# Fitting a minibinder to a bacterial methyltransferase-family protein

Our starting design is an 83-residue minibinder that lays its strands and loops against a bacterial target, the methylated-DNA-[protein]-cysteine S-methyltransferase DNA binding domain-containing protein.

Here is the target: MFNLSGQVFKVVRKIPRGGFLTYKEVARLANRPRAWRAVGNILNKNPDFKTIPCHRVIRSDGEIGGYRYGAKRKIALLKKEGIIINSNGKITFRPPK

And here is the starting binder: QNEYTIEVTELDSPDPGKKRFFAIVQRKSKPEDPVFARITYDKKTGEVLVKLLKATGIELSRRERRRIKRAVERAVRAELRSQ

This is the structural model for those sequences.
């Protein structure tokens, strides 16, 4: 069994400031495309939030998703990095087909 | 020869005269190291500006950066035609 947590964190570390991935995209890039729910659980238990930018992972429907330090903090970090978040607290985008 | 897999996501644009996109580029040779891009499309001029985002631990030659930018532009223009 490969270490899914290690692969997830490897992918998330590469998300640059000003970018984001969805949980499904993280799962796919971690070579476990159907394990996107597990990705959410893994990121919620992130042991090193200073070096692993879990706030840059959002839901495919544009909802921000959970964050260890609360949704308001996650939104603030994303906005500071140049991500546009609407008045409903969502990122509006057309997801990849 | 599809050297890249490119996923394009359209974002909200604060400027109604422009469209904004985010792209994830997977190279066939290194699929574990995606390259990210921001794209602005100017509706009036038809210009597409691709800016590759700097990522920790990813090194790209000038030649490969140009190839990726061109591939991203093609993907964005294809997305625009599908709208």
């Amino acid at each position: 069994m490969f270490n899914l947590s290690g692969q997830v964190f490897k992918v998330v570390r590469k998300i640059p400031r000003g970018g984001f991935l969805t949980y499904k995209e993280v799962a796919r890039l971690a070579n476990r495309p159907r394990a996107w729910r597990a990705v959410g659980n893994i990121l919620n238990k992130n042991p090193d939030f200073k070096t692993i930018p879990c706030h840059r992972v959002i839901r495919s429907d544009g909802e921000i998703g959970g964050y260890r330090y609360g949704a308001k903090r996650k939104i603030a970090l994303l906005k500071k990095e140049g991500i546009i978040i609407n008045s409903n607290g969502k990122i509006t985008f057309r997801p990849p087909k | 020869q599809n050297e890249y897999t490119i996923e394009v996501t359209e974002l909200d644009s604060p400027d109604p005269g422009k469209k904004r996109f985010f792209a994830i580029v997977q190279r066939k040779s290194k699929p574990e190291d995606p390259v990210f891009a921001r794209i602005t499309y100017d509706k009036k001029t038809g210009e597409v500006l691709v800016k590759l985002l700097k990522a920790t631990g990813i090194e790209l030659s000038r030649r490969e950066r140009r190839r990726i930018k061109r591939a991203v532009e093609r993907a964005v223009r294809a997305e625009l035609r599908s709208q």

In the middle, binder F22, I24, F36 and L53 cover a largely nonpolar patch formed by target I15, P16, G19, F20 and L21. Around it, binder E7 and D33 form salt bridges with target R28 and K14, respectively, and the binder's first strand runs beside the target's C-terminal stretch.

Every complex we discuss is modelled, and every binding outcome is a prediction, with nothing measured. Each mutant is made from the running best and compared with it.

## The second and third strands

We begin with R20N, which probably leaves the binder holding the target more tightly. On the second strand, the arginine only grazes target G82 and I84, and the asparagine only grazes I84. Shedding a long, charged side chain with little to do may help, but the contacts don't explain the gain. We carry R20N forward.

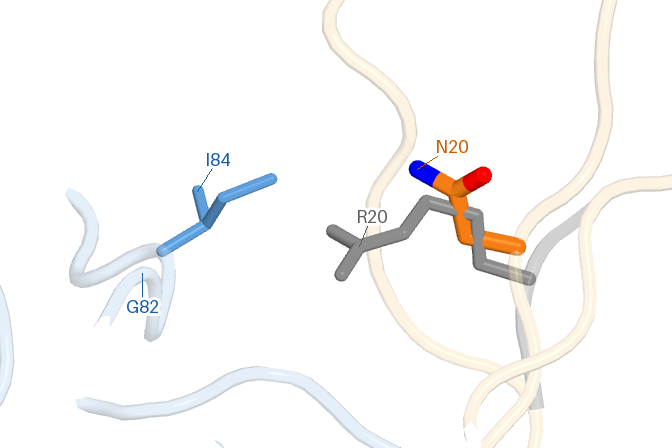
Here is R20N beside target G82 and I84, with the old side chain gray, the new one orange and target residues blue. Throughout, dashed lines are the polar contacts of just the one model drawn; only those that persist from model to model count as bonds in the text.

In comparison to the running best, the mutant carrying F36Y shows essentially no change in predicted affinity. This third-strand ring still rests against target P16 and L21 but loses I15. Binder E32 and E79 also lose their links to target K14 and R94. The added hydroxyl seems tolerated, and we stay with phenylalanine.

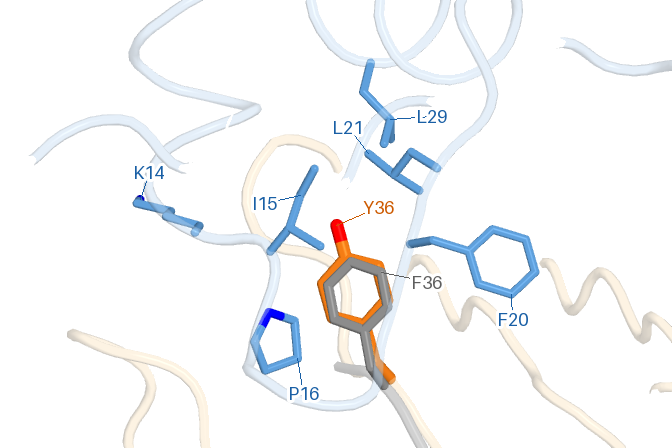
F36Y is shown among target I15, P16 and L21.

Engineered into the running best, I24F+F36I is predicted to loosen binding greatly. Beforehand, binder I24 and F36 both lean on target L21; afterwards, there is no reliable placement of the binder. Swapping a ring and a branched side chain may spoil the fit even though both are hydrophobic, but we can't blame either change alone.

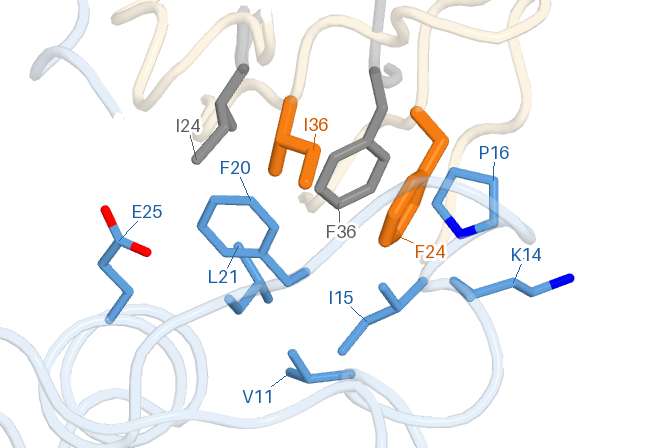
I24F+F36I appears with target I15, P16, L21 and E25.

## The charged rim and the first strand

Against the running best, E32D+D33L is predicted to make a poorer binder. In this binder loop, E32 has a backbone hydrogen bond to target K14, and D33 a salt bridge to the same lysine. In the mutant, D32 pairs with target K10, while L33 merely lies against K14. The new pairing apparently doesn't repay the lost polar contacts.

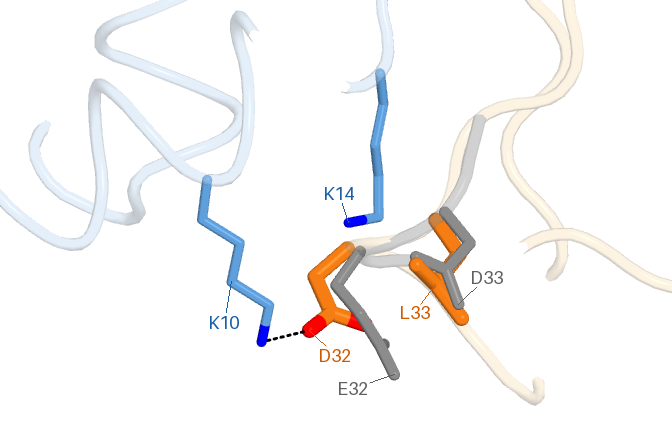
E32D+D33L is drawn beside target K10 and K14.

If you make T9S, predicted binding goes up. Both threonine and serine meet target F93 from the first strand. Elsewhere, binder R38 gains a hydrogen bond to the backbone of target G82, and binder E79 loses a salt bridge with target R94. Perhaps removing a methyl group lets the strand settle more comfortably. We keep T9S alongside R20N.

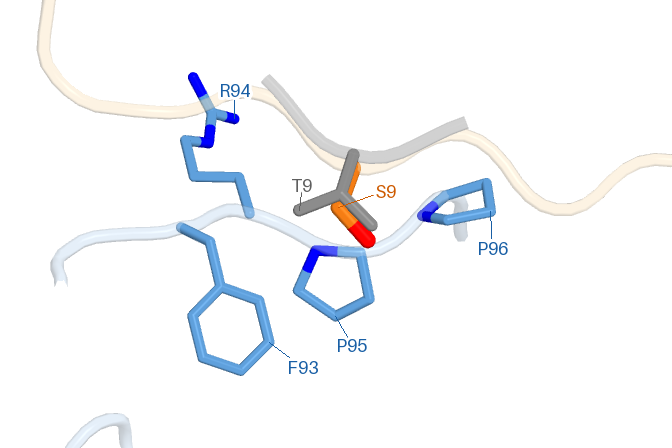
T9S is shown with target F93, R94, P95 and P96.

E7D probably leaves the binder attached about as tightly. The shorter acid keeps the salt bridge with target R28 and touches target P96, but it remains near the like charge of target E25. Attraction and repulsion both persist, and E7 stays.

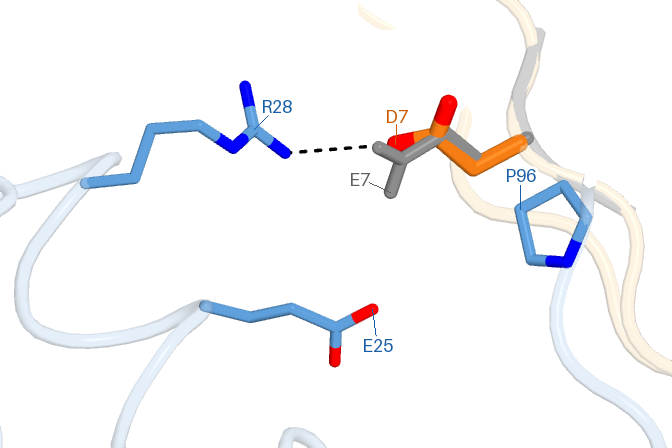
E7D appears near target E25, R28 and P96.

Compared with the running best, S9Y+R38T shows a loss of predicted affinity. The tyrosine keeps target F93, reaches P95 and P96, and hydrogen-bonds to E25, while binder E79 regains its salt bridge. But threonine gives up the arginine's hydrogen bonds to the target backbone at G18 and G82, and binder L53 slips off G18. Those losses may outweigh the gains, though the changes aren't tested separately.

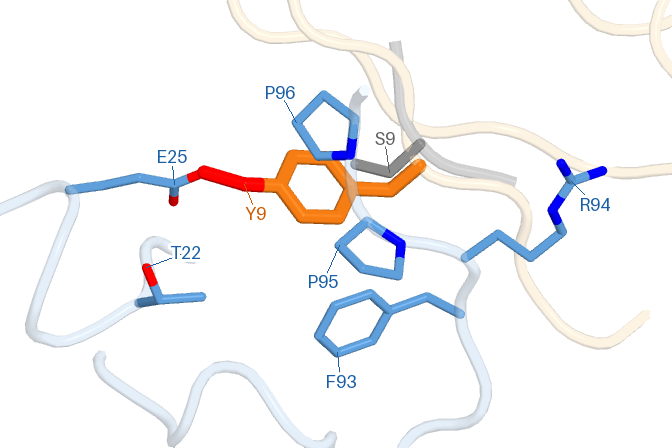
S9Y is drawn among target E25, F93, P95 and P96.

Built into the running best, S9E+E32W is expected to weaken binding sharply. The mutant has no dependable bound arrangement, so we can only infer why. Glutamate replaces the small serine beside target F93 and could be repelled by target E25, while tryptophan adds bulk to the loop that holds target K14.

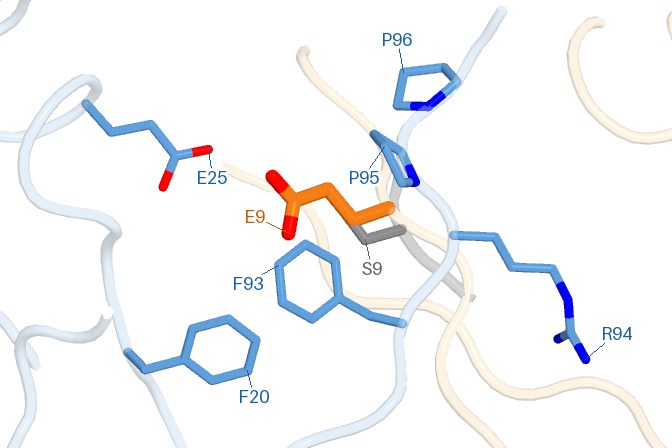
S9E is shown with target F20, E25 and F93.

## Around the target's P16 loop and F93

Against the running best, L53Y is predicted to give a far poorer binder. The leucine, in a binder loop, nestles against target P16 and G18; with tyrosine, no trustworthy complex emerges. A large, rigid ring may simply not fit so close to the target's backbone.

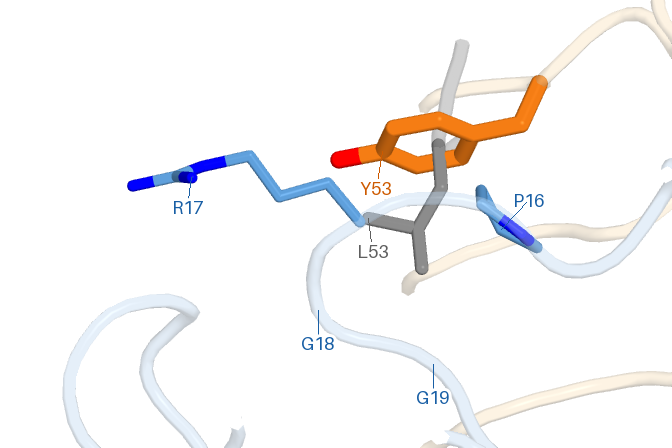
L53Y appears beside target P16, R17, G18 and G19.

Make S9T+K54A, and modelled binding goes down. Binder position 9 still meets target F93, and position 54 still just brushes target P16, so the contacts offer no explanation. Restoring threonine undoes an earlier gain, which makes it a plausible contributor, but losing the lysine could matter too.

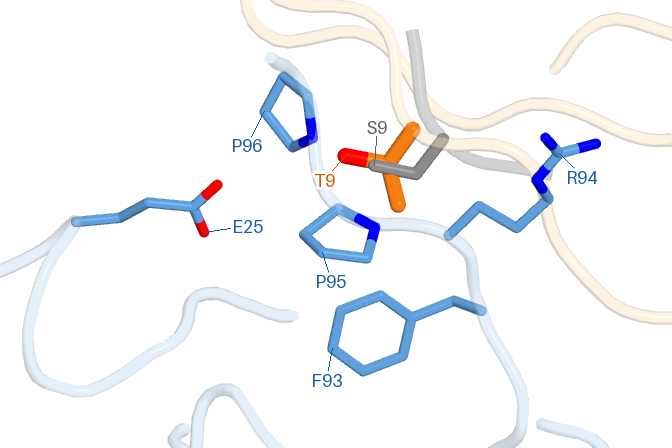
S9T is drawn with target E25, F93 and P96.

F22K+R38N probably leaves the binder gripping the target much more tightly. On the second strand, phenylalanine lies against target G19 and F20. Lysine stays against F20, hydrogen-bonds to its backbone and forms a salt bridge with target E25. On the third strand, asparagine keeps the hydrogen bond to the backbone of target G18, drops the one to G82 and meets F93.

The whole binder shifts, too. Its L11 gains target T92 and F93, and its D12 gains target K90, while its E10 loses a backbone hydrogen bond with target R94 and its L53 leaves target G18. Lysine plausibly suits this spot by offering a nonpolar stem to the ring and a positive tip to the acid. Still, the credit belongs to the pair, and we carry both forward.

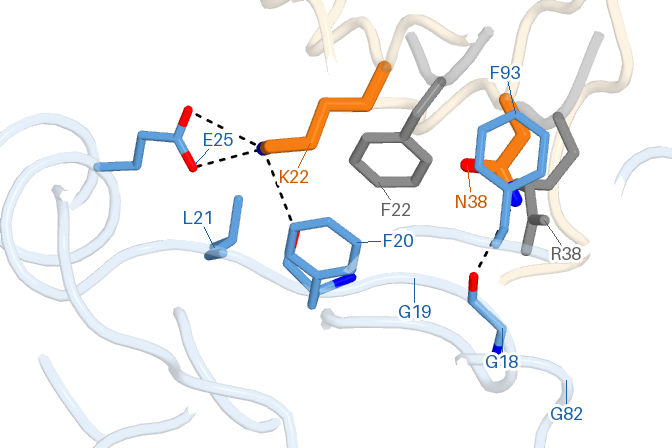
F22K+R38N is shown among target G18, F20, E25, G82 and F93.

## The first strand and its adjoining loop

Relative to the running best, D12K shows about the same computed affinity. The lysine loses aspartate's hydrogen bond to target N88 but retains contact with target K90 and the backbone hydrogen bond to target T92. A bond made through the backbone can survive a charge reversal, which may explain the tolerance. We keep D12.

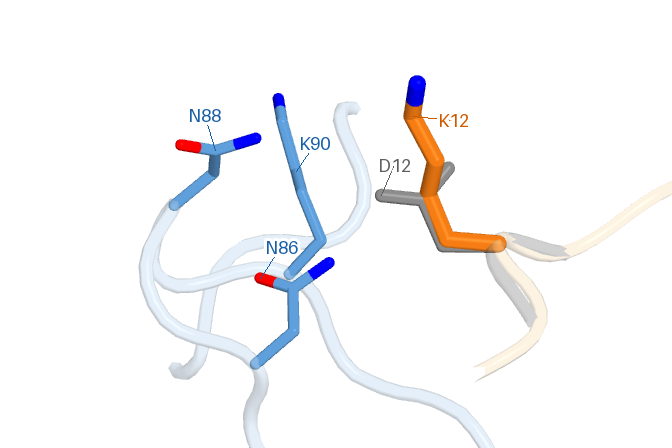
D12K appears beside target N86, N88 and K90.

Introduced into the running best, Y4F+E7D is predicted to preserve binding. Neither ring at binder position 4 has a lasting contact with the target, and either acid at position 7 pairs with target R28 while sitting near target E25. Neither change is carried forward.

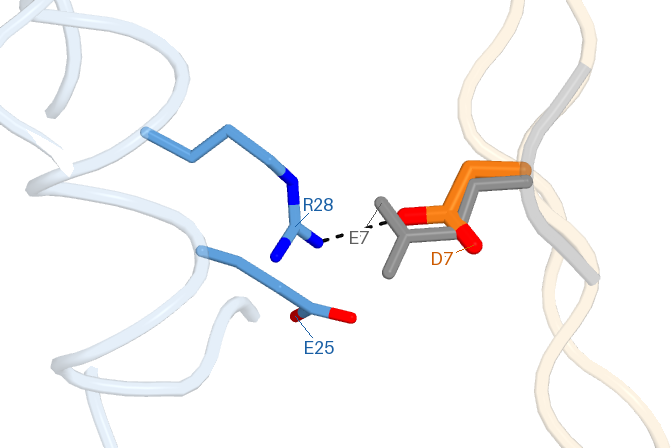
E7D is drawn with target E25 and R28.

## The nonpolar contacts at target P16 and P96

Against the running best, F36D is predicted to leave a much poorer binder. Phenylalanine covers target I15, P16 and L21, and the aspartate mutant finds no convincing way to sit. The likely reason is that a small charged group, which prefers water, can't replace a ring on a greasy surface.

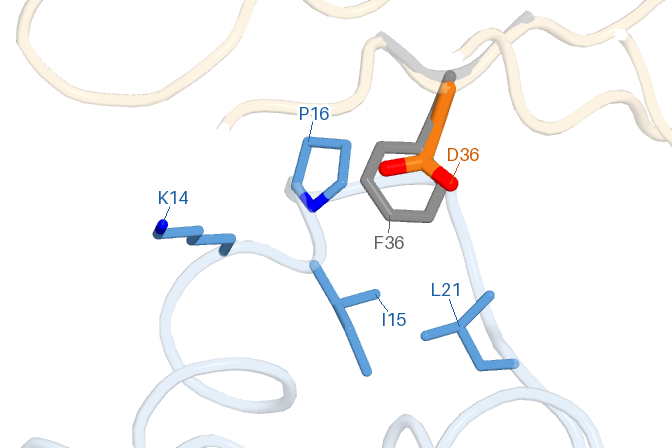
F36D is laid onto the earlier design's pose, beside target I15, P16 and L21.

If you make L49M, predicted binding stays put. From the fourth strand, leucine and methionine both touch target P96, so either nonpolar side chain seems adequate. L49 remains.

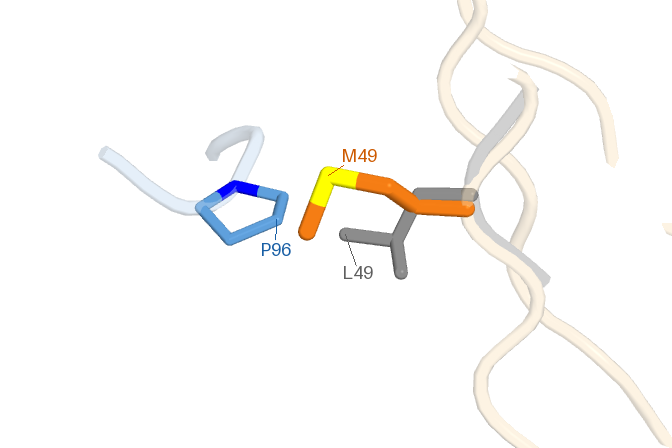
L49M is shown next to target P96.

L53E+A55Q probably leaves the binder holding on far less tightly. Glutamate still touches target P16, and glutamine hydrogen-bonds to the backbone of target K14, which alanine only skims. But the binder shifts: its L11 loses target T92 and F93, and its D12 loses target K90. In exchange, its E7 settles against target R28 and P96, and its E10 regains the backbone bond to target R94. Placing a charge against proline may be costly, though neither change is isolated.

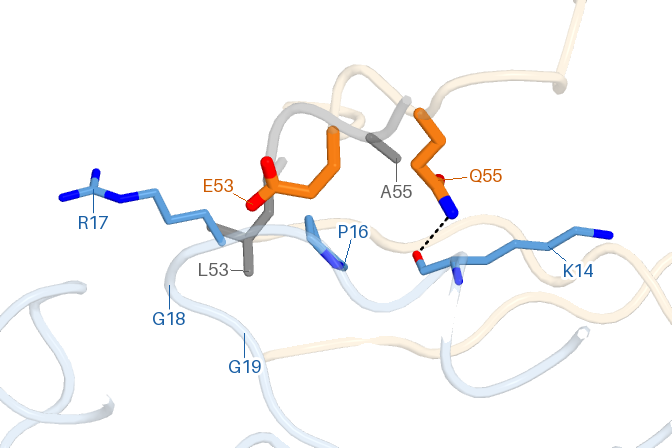
L53E+A55Q appears with target K14, P16 and G18.

## The whole interface

The overall best design carries T9S+R20N+F22K+R38N and is predicted to bind far better than the start, with a well-defined modelled interface.

Here is its sequence: QNEYTIEVSELDSPDPGKKNFKAIVQRKSKPEDPVFANITYDKKTGEVLVKLLKATGIELSRRERRRIKRAVERAVRAELRSQ

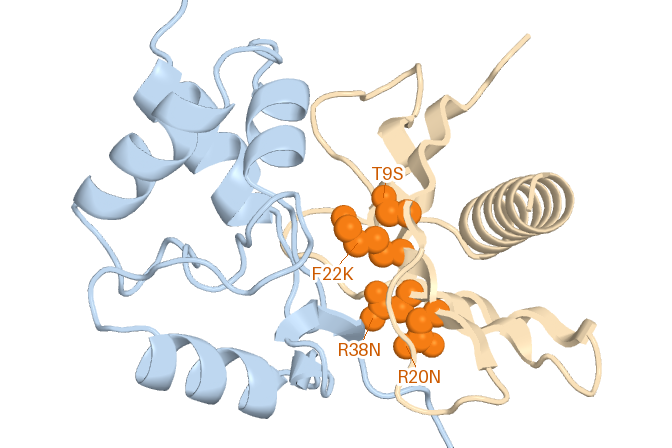
The final complex shows the target in pale blue and the binder in pale orange, with side chains that differ from the start as orange spheres.

So what does this target want? The predictions favor a nonpolar centre: an aromatic ring at binder position 36 over target P16 and L21, isoleucine at 24 beside it, and leucine at 53 against target P16.

Around that centre, they favor binder K22 and N38 together, reaching the target's backbone, E25 and F93. They prefer a small serine at binder position 9 and asparagine at 20, which in the final complex hydrogen-bonds to target T92 and the backbone of F93. Binder L11 covers target F20, T92 and F93, and acids at binder positions 7 and 33 pair with target R28 and K14.

Binder positions 7, 12 and 49 tolerate the alternatives tried. The predictions argue against aspartate at 36 and tyrosine at 53. Less certainly, because those changes come in pairs, they also argue against swapping the side chains at 24 and 36, putting bulk or an acid at 9, placing an acid at 53, or giving up the polar contacts with target K14.